Q: How does a nanobody grip a surface where charged helix residues sit beside hydrophobic side chains and exposed loop backbone? The target is chromate reductase from Burkholderiales.

Target sequence: MIILILAASAQRQSVNKRLAHSIELLLRARGFADIERPDFKSFTMPMYDGDLEMENGVPAAARDLADHVQKADAVIICTPEYNGSIPGSLKNALDWVSRLSPHPLIGKPVLMTGASPGVLGSIRSLWHSRVPFEALGAFVFPEMFGLGLATNAFDTDGQLKDPKRQQQLAQLCEKFLALAVRAKASV

Starting nanobody, the initial running best: QVQLVETGGGLVQPGGSLRLSCAASGFLFLVYSMGWARQVPGKGLEWVSYIYPFGETKYQDSVKGRFTISRDNAKSTVYLQMNSLKPEDTAVYYCATVSILTSGEPKFESWGQGTQVTVSS

The two are predicted to dock like this:
Amino acid sequence: MIILILAASAQRQSVNKRLAHSIELLLRARGFADIERPDFKSFTMPMYDGDLEMENGVPAAARDLADHVQKADAVIICTPEYNGSIPGSLKNALDWVSRLSPHPLIGKPVLMTGASPGVLGSIRSLWHSRVPFEALGAFVFPEMFGLGLATNAFDTDGQLKDPKRQQQLAQLCEKFLALAVRAKASV
Amino acid sequence: QVQLVETGGGLVQPGGSLRLSCAASGFLFLVYSMGWARQVPGKGLEWVSYIYPFGETKYQDSVKGRFTISRDNAKSTVYLQMNSLKPEDTAVYYCATVSILTSGEPKFESWGQGTQVTVSS
């Protein structure tokens, strides 16, 4: 079983990359060894434009991201909140990936998570992100996880300092994994 | 709350076989690694075998080729088939949930009550 964890940030010191690492640790502790966590910066692509698609086709970076999604049995997103919503770079990646036929998000289990330095924990970005993922046919898990005040939320081992938040994250990941395991077994 | 109930222990002659069962409830068994450990008389507790959610298995060297761990996710049950039993396999056998440490070593966390296995002529 292959799990893709994607922190939708190009910044090296992103709190969402730290959250993605914490999630990876939780999954590995359960014995899920096939985890991919590529750097989102490696999926640099131009703004979607139908003329660019007609002239040049789908960019190699978008095809690479689509390959990661296709191979994965489940996807976990860790997204920042920019201007009360989804990062433009994440939306743009979805716009390009959707041009593939078939594209890899159809029927894909997706868990939305996010972290922010402020108190909101990317909650508006999480709600807004459901729309493009669901419109593309992903099975977006109903529960989500938002980590507010995230700058100082991680211990030296990469786990969450607050044991209640750590337990909440672990329980959410277990529920999502149970869904993904059942979905894989039924095909 | 995690509940684990072991069955299938007993008295068996050297070279014999036993199959241990562990019925699990109260947690999402499907996504847990599971394992067996044993308490040998006069010695400490030692891990025997563990199995990942998708069926990859690990064994202590002393039981490789003789013991087989398996799981039935539909029944939330873990098994230990023990063949070619030796007197040194005499122990209380415990089922447990397993976490995999970053070192790669297993940590046995929630335990059953245990079942006695006695290998004697």

A: It has to cover the greasy parts while leaving polar groups with partners or water. All structures and binding outcomes here are computed, not measured. Numbering is sequential along each chain, not by an antibody scheme.

Q: Binder Leu30, in CDR1, rests on target Val181 and Arg182, and Tyr52, in CDR2, on target Gly31. Which way does L30H/Y52V push predicted binding?

A: Sharply downward. No reliable pose emerges. Polar histidine may suit the patch poorly, or valine may fall short of the loop.

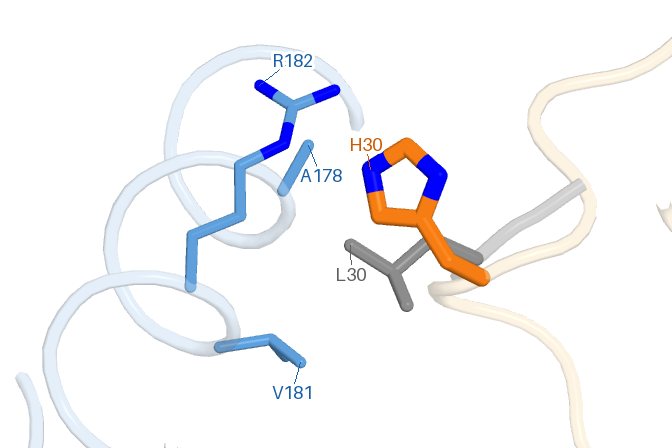
L30H near target Ala178, Val181 and Arg182, with the old side chain gray, the new orange and target residues blue. In every panel, a dashed line is a polar contact in that particular model; the text follows the consensus of the predictions, so the two can differ.

Q: Binder Val31, in CDR1, nestles among target Phe32, Glu174, Leu177 and Ala178. Would V31M be predicted to mature affinity?

A: No, predicted affinity erodes badly, and the pose is uncertain. The hollow probably lacks room for a longer chain.

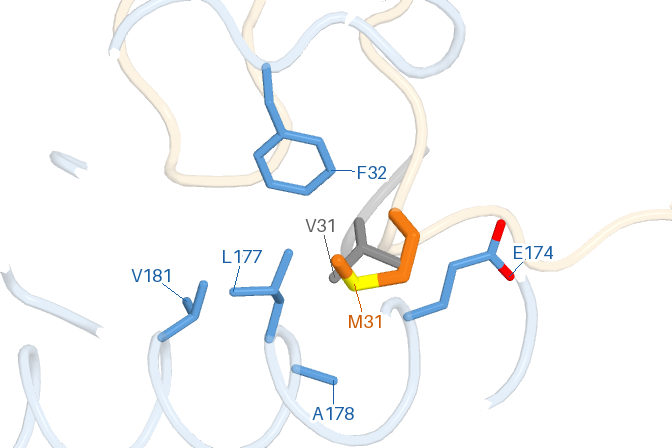
V31M among target Phe32, Glu174, Leu177 and Ala178.

Q: Binder Phe54, in CDR2, contacts target Met1, Phe32 and Val181; Ser99, in CDR3, grazes target Ala29 and Arg30. Is modelled binding better with F54A/S99A?

A: No, it is predicted to be far worse, with no dependable pose. Lost ring packing could matter in this setting, but so could the lost hydroxyl.

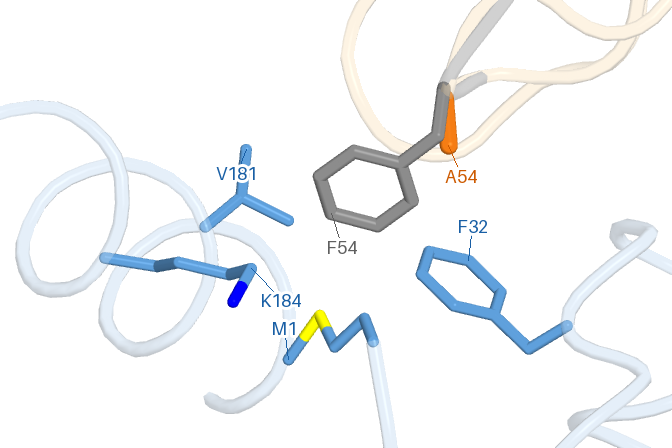
F54A, overlaid on the earlier pose, near target Met1, Phe32 and Val181.

Q: V31P/P53V alters the hollow's valine and CDR2's Pro53, which lies against target Gly31 and Phe32. Is it predicted to bind less well than the running best?

A: Yes, weaker binding is predicted, and placement is unclear. Adding one proline and removing another may reshape both loops.

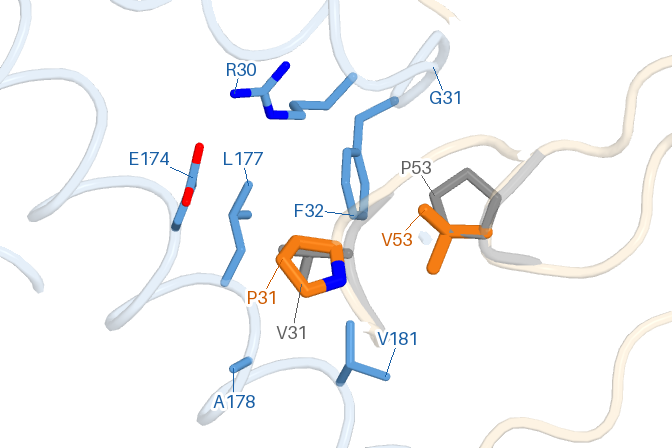
V31P/P53V, overlaid on the earlier pose, near target Gly31, Phe32 and Leu177.

Q: F54I/I100M replaces the ring on target Met1 and CDR3's Ile100, whose backbone hydrogen-bonds to that of target Ala29. Where does predicted binding go?

A: Steeply down, without a trustworthy pose. Branched isoleucine may fit the ring's place poorly, though the changes cannot be separated.

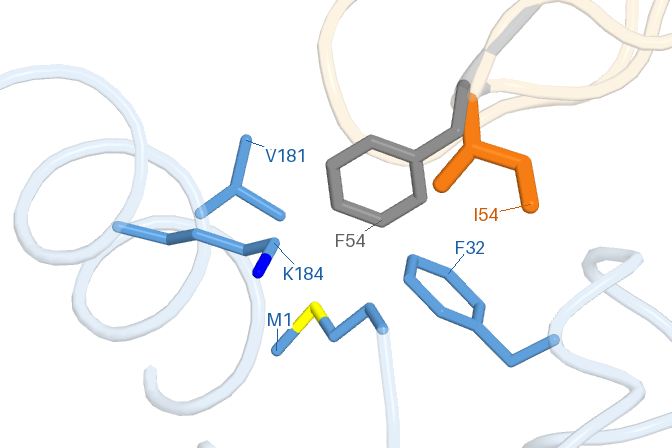
F54I, overlaid on the earlier pose, near target Met1, Phe32 and Val181.

Q: Binder Ser33, in CDR1, hydrogen-bonds to the backbone of target Arg30; Thr102, in CDR3, brushes target Leu25. Is S33G/T102I predicted to be affinity-maturing?

A: No, it lowers predicted affinity and leaves the pose unsettled. Glycine may loosen CDR1, or isoleucine may suit its surroundings poorly.

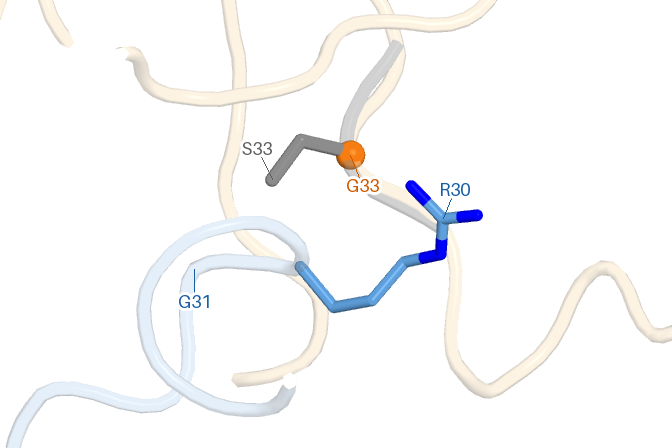
S33G beside target Arg30 and Gly31.

Q: Binder Leu28, in CDR1, leans on target Glu174 and Lys175, beside Val31's hollow. Is L28I/V31F expected to bind better?

A: No, much worse in the prediction, with no credible pose. Phenylalanine plausibly overfills the hollow, though Ile28 may contribute.

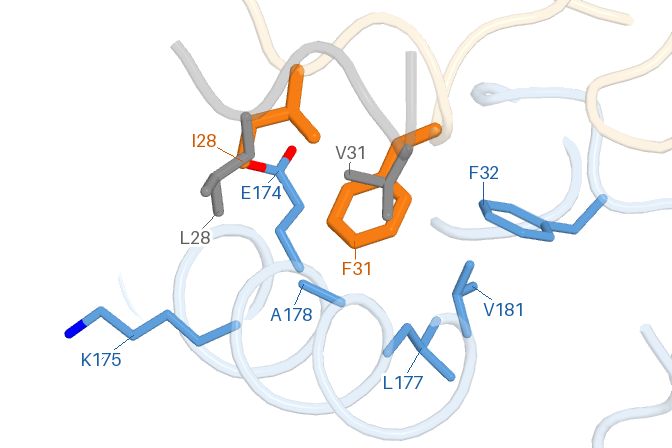
L28I/V31F near target Phe32, Glu174, Lys175 and Leu177.

Q: Is P53W, replacing the proline against target Gly31 and Phe32, expected to bind less well?

A: Yes, far weaker binding is predicted, and no clear pose forms. Tryptophan likely crowds the loop and gives up proline's backbone constraint.

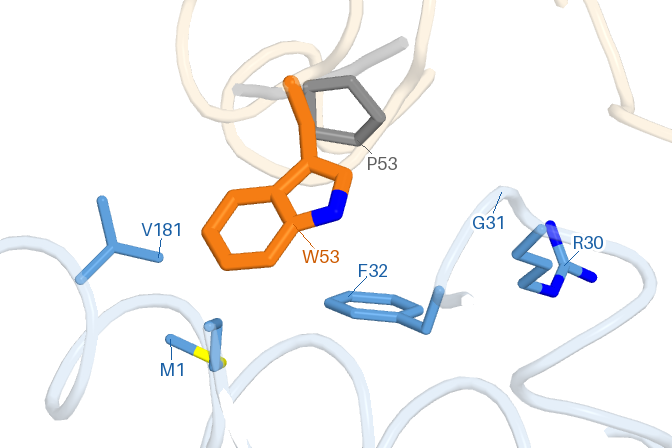
P53W beside target Gly31 and Phe32.

Q: P53D/S99N changes that same proline and the serine skimming target Ala29 and Arg30. In which direction does modelled binding move?

A: Far downward, with the pose undetermined. A carboxylate beside target Phe32 may be costly to strip of water; asparagine's share is unknown.

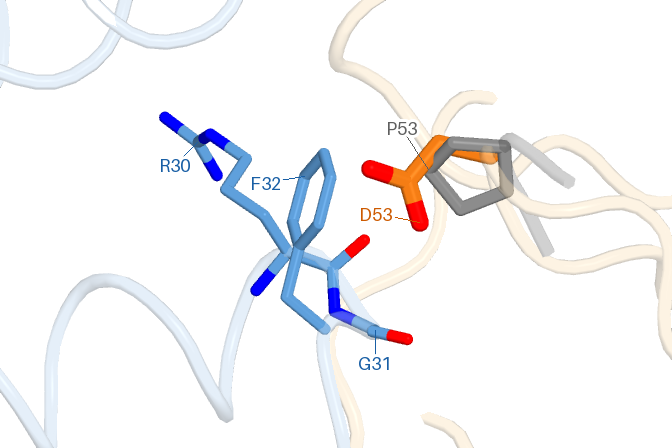
P53D, overlaid on the earlier pose, beside target Gly31 and Phe32.

Q: Binder Tyr32, in CDR1, contacts target Arg30 and Glu174, hydrogen-bonding to the latter; Leu28 touches target Glu174 and Lys175. Would L28Y/Y32W be expected to mature affinity?

A: No, predicted affinity stays about flat, and the running best stands. Both new residues keep the old contacts, and Tyr28 adds target Ala178. Tryptophan's ring NH presumably stands in for the hydroxyl.

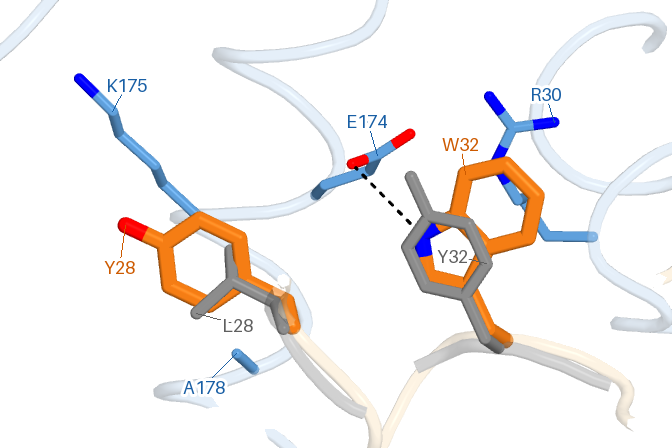
L28Y/Y32W against target Arg30, Glu174, Lys175 and Ala178.

Q: Binder Ile100 makes that backbone bond with target Ala29. Is predicted binding better with I100E?

A: No, far worse by prediction, with no secure pose. Glutamate could make the same backbone bond, so its charge or lost hydrophobic surface is the likelier cause.

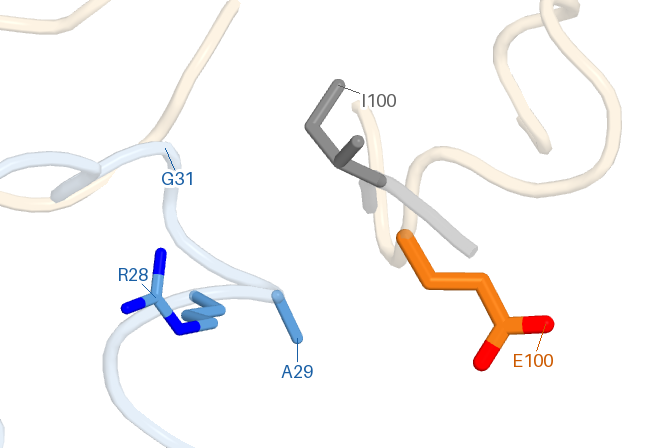
I100E, overlaid on the earlier pose, near target Arg28, Ala29 and Gly31.

Q: Binder Pro53 and Phe54 together cover target Met1, Gly31, Phe32 and Val181. Is weaker binding predicted for P53I/F54Y?

A: Yes, much weaker binding is predicted, and the pose is doubtful. Every replacement of Pro53 so far accompanies a loss, suggesting that its shape matters.

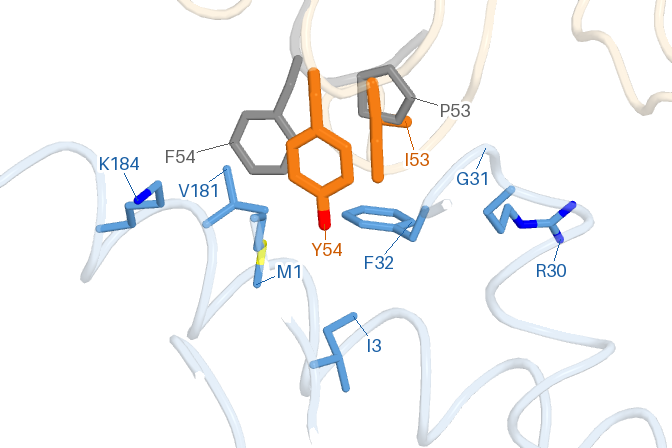
P53I/F54Y, overlaid on the earlier pose, near target Met1, Gly31, Phe32 and Val181.

Q: Binder Ser33 bonds to target Arg30's backbone, and Tyr52 sits on target Gly31. Which way does S33A/Y52F push predicted binding?

A: Strongly upward, making this the running best. Binder Ala33 only grazes target Arg30, while Phe52 stays on target Gly31. Binder Leu30 gains target Ala178, and Pro53 leaves target Gly31. Shedding two hydroxyls may make the surface cheaper to bury, but neither change can be credited alone.

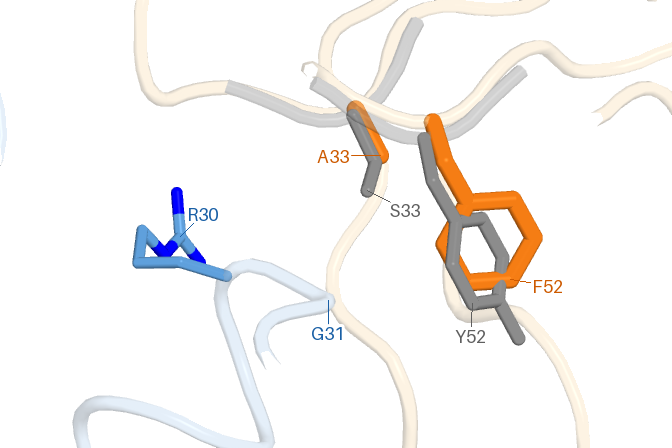
S33A/Y52F beside target Arg30 and Gly31.

Q: Binder Thr102 has only a glancing contact with target Leu25. Would T102K be predicted to mature affinity?

A: Yes, predicted affinity rises, and the change is kept. Lys102 lies along target Arg28, despite the like charge of target Arg37 nearby. Binder Tyr32 and Ala33 gain hydrogen bonds to target Arg30, the latter backbone to backbone, while Ser99 loses its own and settles on target Ala29. Binder Ile100 loses its bond to target Ala29, and Leu28 leaves target Lys175. The benefit probably comes from this reseating rather than from charge.

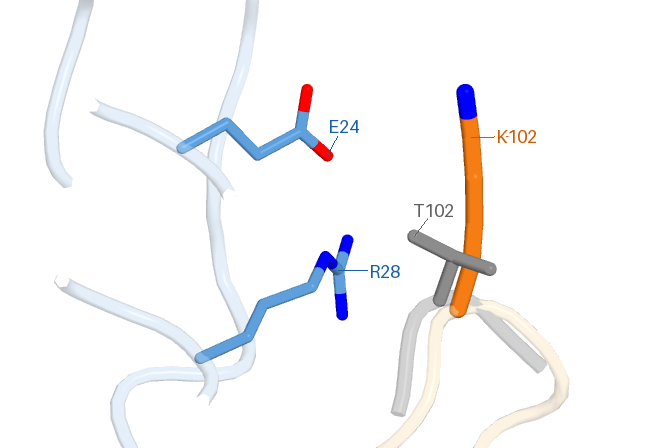
T102K near target Glu24 and Arg28, with the old binder overlaid on the new pose.

Q: Binder Phe54 now contacts just target Met1. Ile100 covers target Gly31 and Ala33 and bonds backbone to backbone with target Arg28. Is F54A/I100M expected to bind better?

A: Yes, the prediction is better, and both changes carry forward. The new residues retain those contacts. Binder Ala33 gains target Gly31 and Phe52 gains target Ala33, although binder Glu56 nears the like-charged target Asp34 and Tyr32 loses its bond to target Arg30. Each change appeared earlier in a poorer design, so context seems to matter: here the ring had already left target Phe32 and Val181.

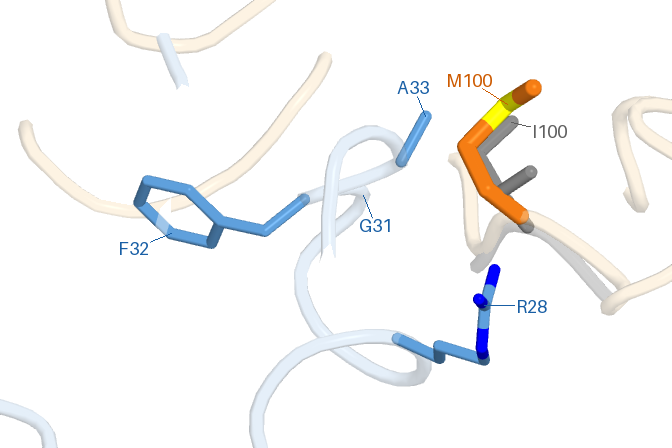
I100M against target Arg28, Gly31 and Ala33.

Q: Binder Ala33 touches target Gly31 and shares a backbone bond with target Arg30. Is A33L expected to bind less well than the running best?

A: Yes, a large drop is predicted. Leucine rests on target Arg30 but loses both of alanine's interactions. Binder Phe52 slips from target Ala33 to Gly31, and Ala54 leaves target Met1. The extra bulk likely props the backbones apart.

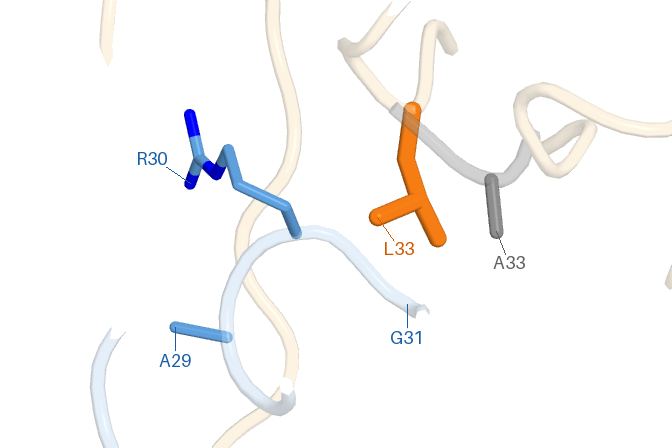
A33L beside target Ala29, Arg30 and Gly31.

Q: Binder Tyr32 lies on target Arg30 and bonds to target Glu174; Ser99 sits on target Ala29. Where does Y32W/S99K send predicted binding?

A: Far downward. Both keep their packing, but the Glu174 bond goes, as does binder Val98's backbone bond with target Gly31. Tryptophan was tolerated earlier, so lysine near the target's arginines, or the shifted pose, may be responsible.

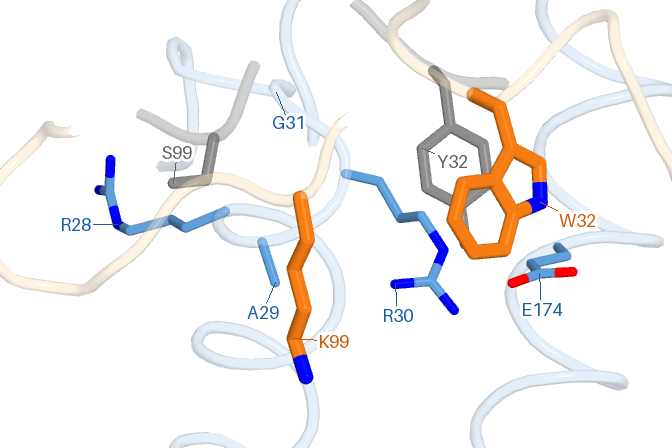
Y32W/S99K near target Ala29, Arg30, Gly31 and Glu174.

Q: Which design is best overall?

A: The one carrying S33A/Y52F/F54A/I100M/T102K, predicted to bind far better than the start, with a confidently modelled interface.

Final sequence: QVQLVETGGGLVQPGGSLRLSCAASGFLFLVYAMGWARQVPGKGLEWVSYIFPAGETKYQDSVKGRFTISRDNAKSTVYLQMNSLKPEDTAVYYCATVSMLKSGEPKFESWGQGTQVTVSS

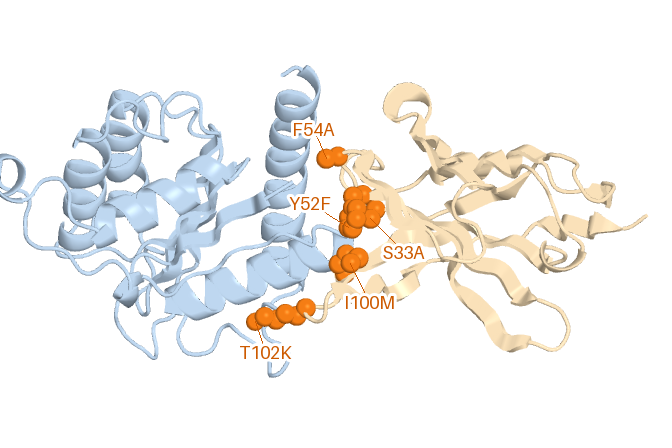
The final complex, with the target pale blue, the binder pale orange and changed side chains as orange spheres.

Q: What does this target want from a binder?

A: The predictions favor compact hydrophobic contacts around paired backbones. In CDR1, binder Val31 fills the hollow by target Phe32, Leu177 and Ala178, Leu30 covers target Val181, and Tyr32 donates a hydrogen bond to target Glu174. Alanine at binder position 33 appears small enough to let the backbones meet.

In CDR2, they favor Phe52 and Pro53 against the target loop, with alanine sufficient at 54 in the final setting. In CDR3, binder residues 98, 100 and 101 supply backbone hydrogen bonds to target Gly31 and Arg28, alongside a small Ser99, a hydrophobic residue at 100 and lysine's long chain at 102.

They disfavor bulk at binder positions 31 and 33, replacing Pro53, and glutamate at 100. Preferences drawn from paired changes remain tentative.